A methionine on a helix of the target lay at the heart of the binding site, with an arginine beside it and the edge of a strand nearby. The target was a HicA family toxin of a type II toxin-antitoxin system from Alphaproteobacteria, and the binder was a nanobody, numbered here sequentially rather than by an antibody scheme. All structures and binding changes were computational predictions, not observations.

Target sequence: MARKRSLLARMKANPRADWTIADLQTLCDETGLTITSPGSGSHYKIHSPHLSGILTVPARRPIKPVYVRMLVALCESHLGERGAQE

Starting nanobody: QVQLQESGGGLVQAGGSLRVSCAASGRTSSINTVAWFRQAPGKEREFLAAMFWGGVLEYGDSVRGRFTISRDYAKNSVDLQLDGLRPEDTAVYYCAAALNMGPPEEPSSYDYWGQGTQVTVSS

Modelled complex:
């Protein structure tokens, strides 16, 4: 039944895994979250057009699990609101 | 404008417990992070715990396992339960709130601060 798990489900199940910024970018691309690279700064910024607030993730390895957990929470709310507004 | 008010501080013997509460008023619907810090005399402000949108929690290393952040829905407050208190926990405890979700341990992540509540732990 659930033989292939989505990236979101895998991040939710194990936020302590060795996730990379590329994994976070892939999730944002797949779900419609906006991710902005730091340019000359030190942080990636992630937001939903449907929600208030910006998630700020430091551009350094390793990515602390708290940021993965925050991204999962943001993503789940984003998907709920996206469906409601279309 | 958001106004934060801490309460619940006081004097307690070592080994005791105390609960501090943070009540927010004003335009609170945009608050995505609430956190607790403390500052002892002569020391830098220290991160204790944060609650992010969606209930995601983070704790400072020095207090992990002893302090618990939670929401009190009856009082509409974000509380910090302080257990196993030691004299070195003596400090002013501050509530902070942010419109965004940034590094929890950085004071610069927070847009609003309360006035603080004194916690004193006697030996």
């Amino acid at each position: 039944m659930a033989r292939k798990r989505s990236l979101l489900a895998r991040m939710k199940a194990n936020p302590r895994a060795d996730w990379t910024i590329a994994d976070l970018q892939t999730l944002c691309d797949e779900t419609g979250l906006t991710i902005t690279s730091p340019g000359s700064g030190s942080h990636y910024k992630i937001h939903s057009p449907h929600l208030s607030g910006i998630l700020t993730v430091p551009a350094r390895r390793p990515i602390k699990p708290v940021y993965v957990r925050m991204l999962v929470a943001l993503c789940e709310s984003h998907l709920g609101e996206r469906g409601a507004q279309e | 404008q958001v106004q934060l008010q801490e309460s619940g501080g006081g004097l307690v013997q070592a080994g005791g417990s105390l609960r501090v509460s943070c009540a927010a008023s004003g335009r609170t619907s945009s608050i995505n992070t609430v956190a607790w810090f403390r500052q002892a005399p002569g020391k830098e402000r220290e991160f204790l715990a944060a609650m992010f949108w969606g209930g995601v929690l983070e704790y400072g290393d020095s207090v992990r396992g002893r302090f618990t952040i939670s929401r009190d829905y009856a009082k509409n407050s974000v509380d910090l339960q302080l257990d196993g208190l030691r004299p070195e926990d003596t400090a002013v405890y501050y509530c902070a709130a942010a419109l965004n979700m940034g590094p929890p341990e950085e004071p610069s992540s927070y847009d609003y601060w309360g006035q603080g509540t004194q916690v004193t732990v006697s030996s």

At the outset, the nanobody's CDR2 covered the target helix at Val66, Arg69, Met70 and Ser77. In CDR3, Met101 paired its backbone with target Ile54 and Thr56, and Glu105 formed a salt bridge with target Lys64. Each mutant was made from, and compared with, the best design so far, called the template.

The first mutant combined F52V in CDR2 with N100F in CDR3 and greatly underperformed in silico. Phe52 had rested on target Val66 and Met70, while Asn100 had packed against target Ile54 and hydrogen-bonded to its backbone. The mutant could not be placed reliably, and either replacement might have been responsible.

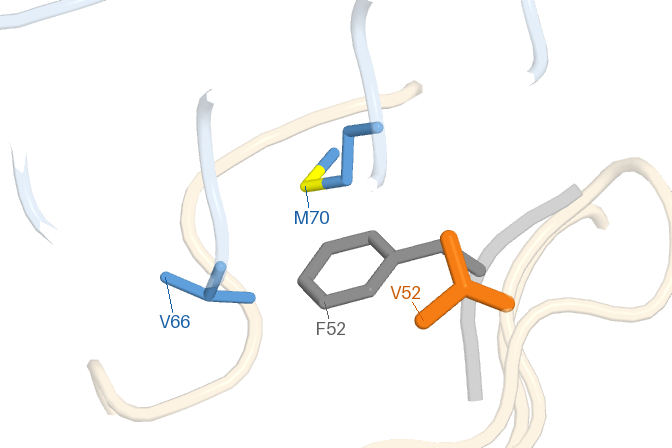
F52V beside target Val66 and Met70, with the old side chain in gray, the new one in orange and target residues in blue. In every panel, a dashed line is a polar contact in that particular model; the text follows the consensus of the predictions, so the two can differ.

N100Y alone brought a large predicted loss, with no dependable binding geometry. An aromatic ring was probably a poor substitute for the small amide that had hydrogen-bonded to the backbone of target Ile54.

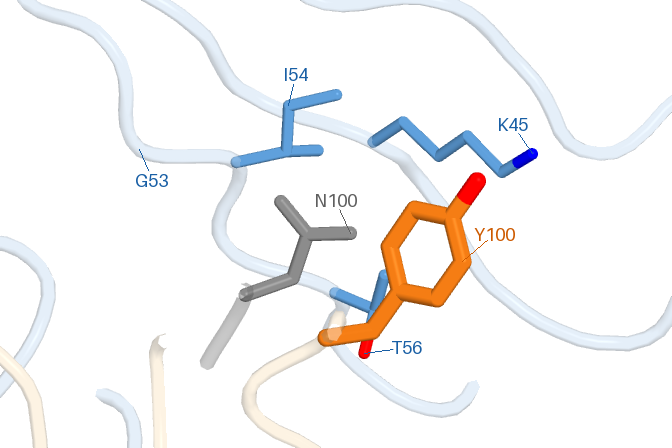
N100Y with target Lys45, Gly53, Ile54 and Thr56.

T33A, in CDR1, was predicted to boost binding and entered the template. Neither threonine nor alanine made a lasting contact with the target, but binder Met101 now packed against target Met70, while binder Phe52 left target Val66. The effect was presumably indirect, with the smaller side chain letting neighboring loops settle differently.

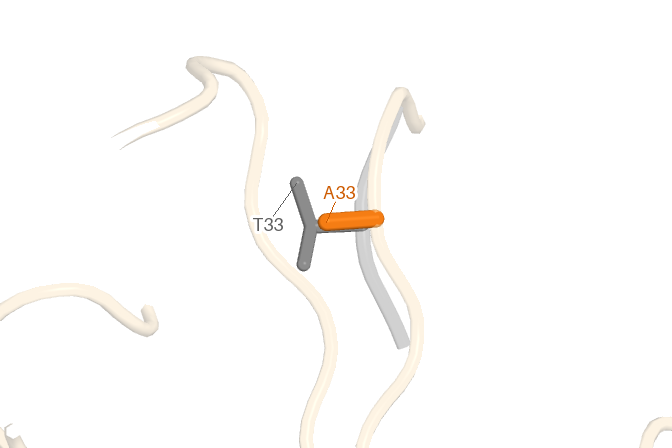
T33A, with no target residue near enough to be drawn.

With E58D in CDR2, predicted affinity hardly changed, and the template kept glutamate. Aspartate, one methylene shorter, still lay against target Val66 but lost the salt bridge to target Arg69. That ion pair therefore seemed dispensable.

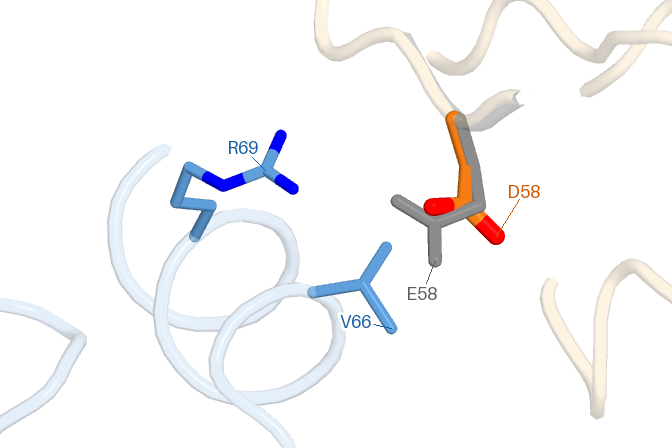
E58D with target Val66 and Arg69.

The CDR3 replacement P103I produced a predicted gain and was carried forward. Proline had only grazed target His43 and Tyr67, whereas isoleucine packed against target His43 and Pro58. Binder Met101 also gained contact with target Leu74, and binder Pro104 with target Tyr67. The branched hydrocarbon apparently reached a surface on the target's strands that proline had left mostly uncovered.

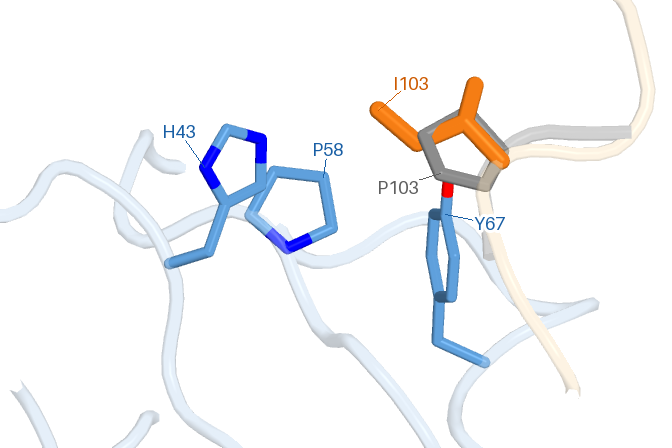
P103I with target His43, Pro58 and Tyr67.

V56Y, in CDR2, was expected to reduce affinity sharply. Valine had sat against target Arg69 and Met70, and with tyrosine no credible complex emerged. The ring was probably too bulky for a position so close to the helix.

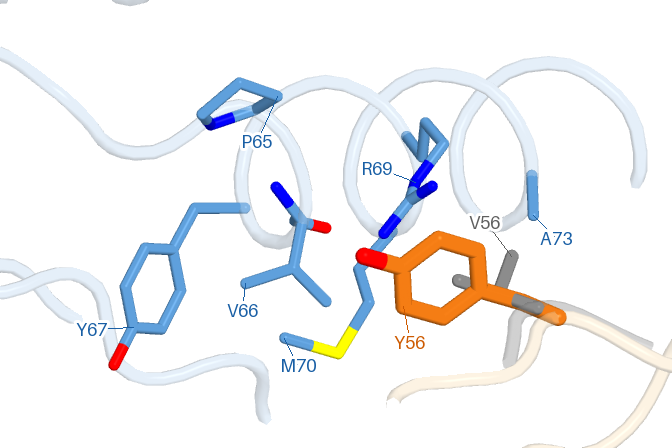
V56Y laid onto the template's pose, with target residues including Val66, Arg69, Met70 and Ala73.

A mutant carrying S30G in CDR1 and W53L in CDR2 outperformed the template in silico and took its place. Trp53 had by then been touching target Leu51 and Ser77, with a hydrogen bond to the latter; leucine instead found a nonpolar partner in target Leu74. Gly30 brushed target Ser52, where serine had made no stable contact, and binder Asn32 gained a hydrogen bond to the backbone of that same residue. Better hydrophobic fit or a more pliable CDR1 could have helped, but neither replacement was tested alone.

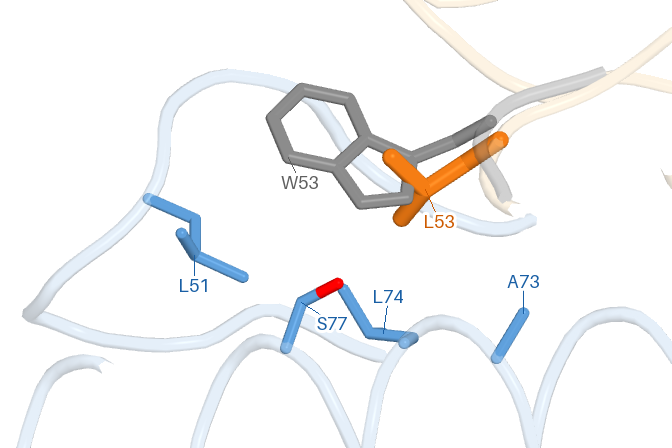
W53L with target Leu51, Ala73, Leu74 and Ser77.

Predicted affinity decreased steeply with V56L. Leucine retained valine's contacts with target Arg69 and Met70 and added target Ala73, while binder Leu53 and Pro104 picked up target Ser77 and Met70, respectively. However, the backbone of binder Leu57 lost its hydrogen bond to target Arg69, binder Met101 left target Met70, and binder Glu105 lost its salt bridge. The longer side chain seemed to shift the binder, making new contacts at the expense of more valuable ones.

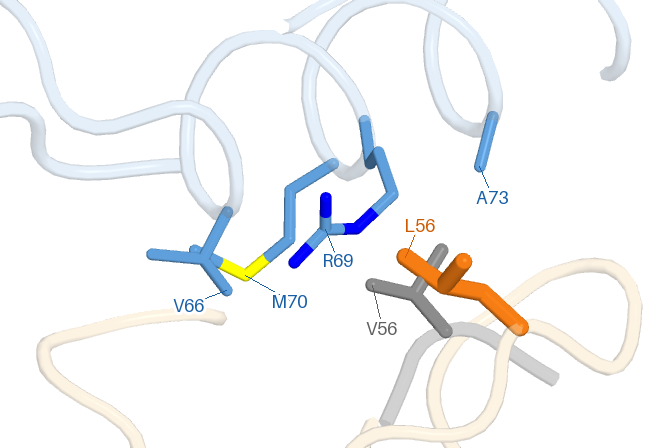
V56L with target Val66, Arg69, Met70 and Ala73.

E58P was predicted to diminish binding greatly. Glutamate had engaged target Val66 and Arg69, but proline only skimmed the arginine. Binder Val56 came away from target Arg69 and Met70, and the backbone hydrogen bond of binder Leu57 vanished, although binder Asn32 added a bond to target Ser52. Proline restricts the backbone and lacks an amide hydrogen, so it probably distorted this stretch of CDR2.

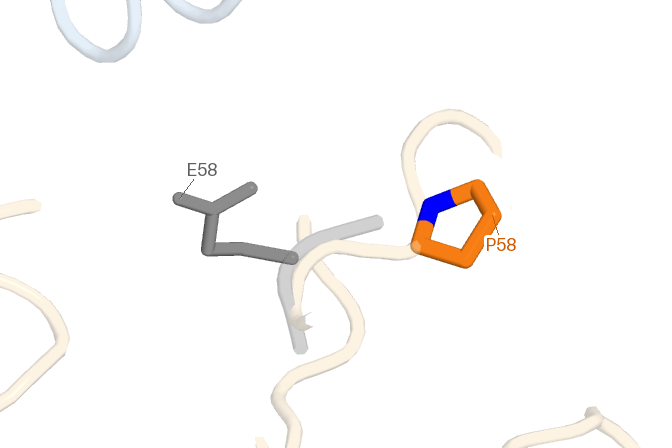
E58P, with the template laid onto the mutant's pose and no target residue near enough to be drawn.

Together, V56I and N100Q gave a large predicted loss. Ile56 still met target Arg69 and Met70, and Gln100 still lay against target Ile54, but without asparagine's hydrogen bond to the backbone. Binder Asn32 and Leu53 also lost their holds on target Ser52 and Leu74, respectively. One extra carbon may have misplaced the amide or crowded the helix; the pair could not distinguish these possibilities.

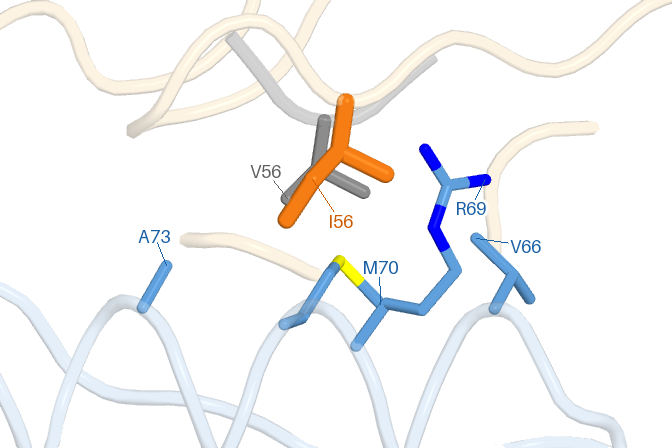
V56I with target Val66, Arg69, Met70 and Ala73.

The E58Y mutant performed about as well as the template in silico and was not adopted. Tyrosine preserved the packing against target Val66 and exchanged the salt bridge with target Arg69 for a hydrogen bond to target Lys64. One polar interaction may have compensated for the other.

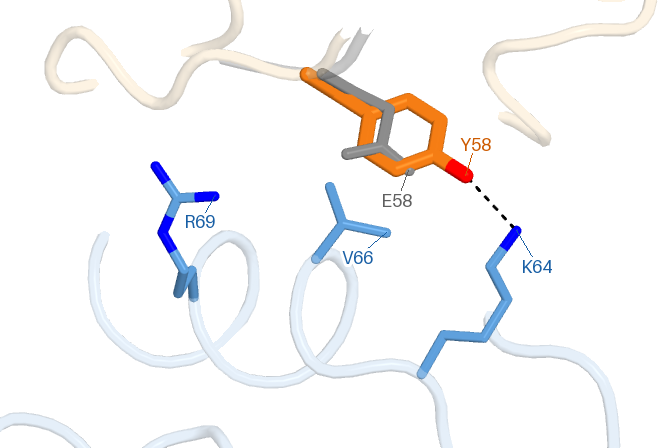
E58Y with target Lys64, Val66 and Arg69.

G102L, in CDR3, underperformed by a wide margin in silico. Glycine had lightly touched target Thr56, Tyr67 and Met70, whereas leucine packed against the threonine alone. These contacts did little to explain so large an effect, though the loop may have needed glycine's small size or backbone freedom.

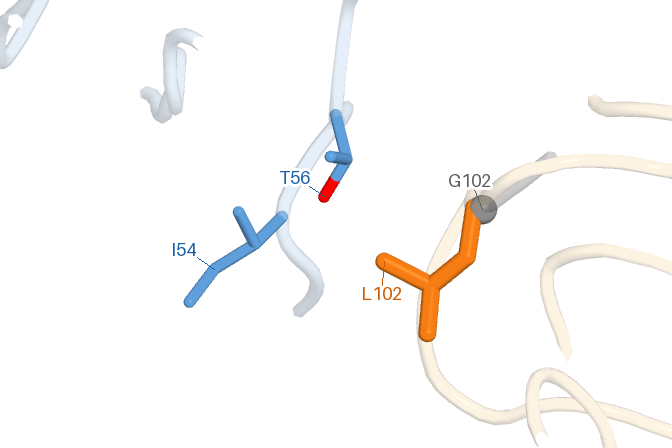
G102L with target Ile54 and Thr56.

Combining N32T in CDR1 with G54N in CDR2 was expected to reduce affinity severely. Asn32 had hydrogen-bonded to the backbone of target Ser52, and binder Gly54 had just reached target Ala73. Threonine might have broken the bond, or asparagine might have crowded the helix, but with no trustworthy structure and no single mutants the cause remained open.

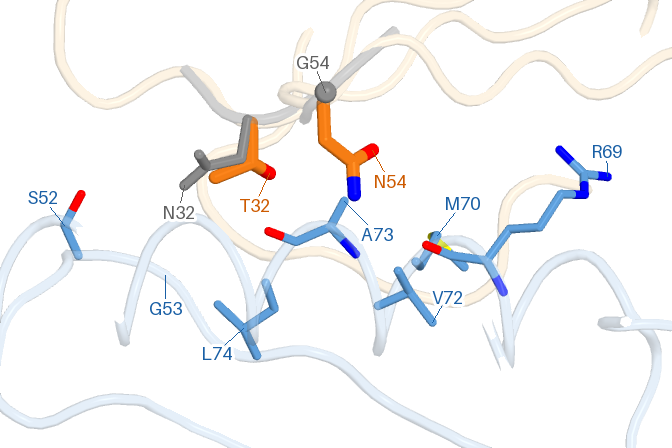
N32T and G54N laid onto the template's pose, with target residues including Ser52, Gly53, Met70 and Ala73.

P104V, in CDR3, left predicted affinity essentially unchanged, so proline stayed. Valine kept proline's contact with target Tyr67, added a backbone hydrogen bond to it and reached target Val66. Meanwhile binder Met101 lost touch with target Leu74, which perhaps offset these additions.

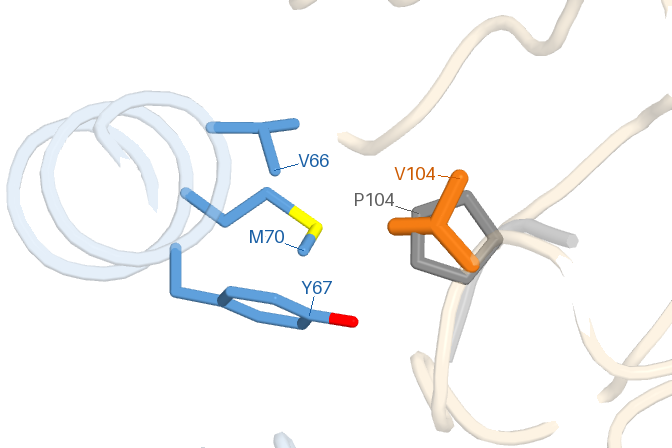
P104V with target Val66, Tyr67 and Met70.

Neither a clear predicted gain nor a loss followed from G30T, and the template retained glycine. Threonine, like glycine, made only glancing contact with target Ser52, suggesting that glycine's flexibility was not essential here. The salt bridge between binder Glu105 and target Lys64 disappeared without evident cost.

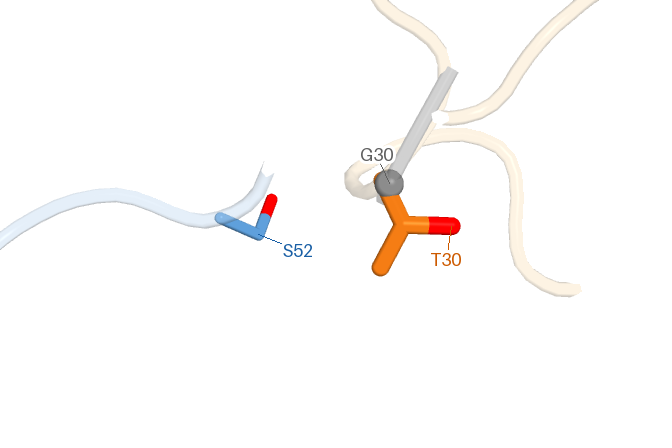
G30T with target Ser52.

With E58F, predicted affinity decreased greatly. Glutamate's contacts with target Val66 and Arg69 gave way to a complex too uncertain to interpret. Phenylalanine differs from the tolerated tyrosine only by a hydroxyl, and aspartate had also been accepted, so this position probably needed a polar group near the target's positive charges.

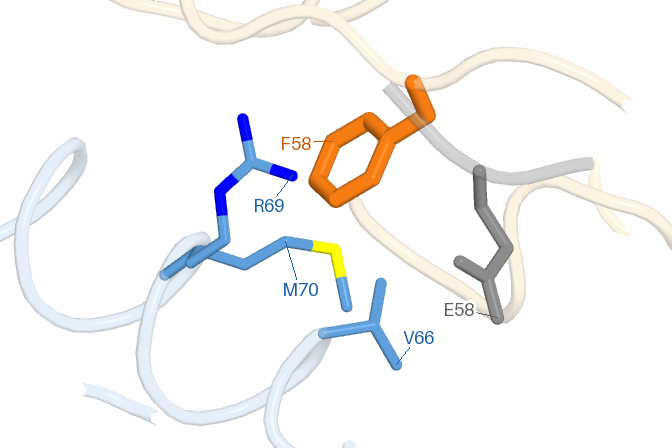
E58F with target Val66, Arg69 and Met70.

L53R, in CDR2, was expected to have little effect on affinity and was not kept. Arginine maintained leucine's contact with target Leu74, presumably through its aliphatic stem, and hydrogen-bonded to the backbone of target Ser52. The loss of packing between binder Met101 and target Met70 may have cancelled any benefit.

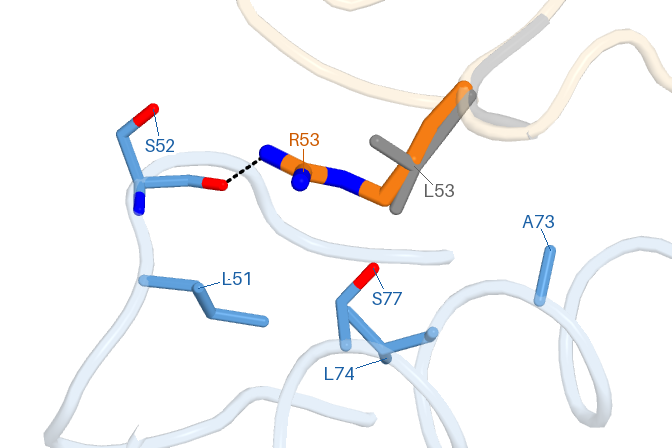
L53R with target Leu51, Ser52, Ala73, Leu74 and Ser77.

The best design overall carried S30G, T33A, W53L and P103I. It far outperformed the starting nanobody in silico, and its interface was predicted with confidence.

Final nanobody: QVQLQESGGGLVQAGGSLRVSCAASGRTSGINAVAWFRQAPGKEREFLAAMFLGGVLEYGDSVRGRFTISRDYAKNSVDLQLDGLRPEDTAVYYCAAALNMGIPEEPSSYDYWGQGTQVTVSS

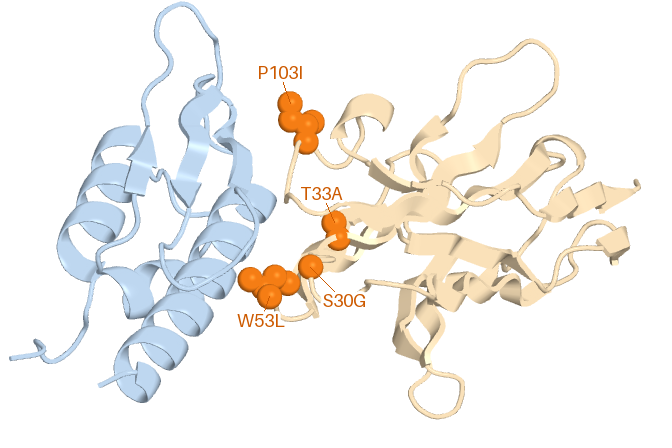
The whole final complex, with the target in pale blue, the binder in pale orange and side chains that differ from the start as orange spheres.

The predictions favored a binder that held both the target's strand edge and its helix. Along the strand, Asn100 supplied a short amide to the backbone of target Ile54, and Met101 combined backbone pairing with nonpolar packing against target Leu55, Met70 and Leu74. Hydrophobic Ile103 covered target His43 and Pro58, proline or valine at binder position 104 met target Tyr67, and Asn32 bonded to the backbone of target Ser52. Away from the contacts, alanine was preferred to threonine at binder position 33.

On the helix, the models favored binder Phe52 and a compact Val56 against target Met70, an aliphatic segment at binder position 53 against target Leu74, and the backbone of binder Leu57 bonded to target Arg69. Binder position 58 was best served by a side chain with a polar tip, though neither salt bridge appeared essential on its own. The changes to avoid, by these predictions, were enlarging binder Val56 or Gly102, replacing Asn100 with an aromatic residue, and putting proline or phenylalanine in place of Glu58.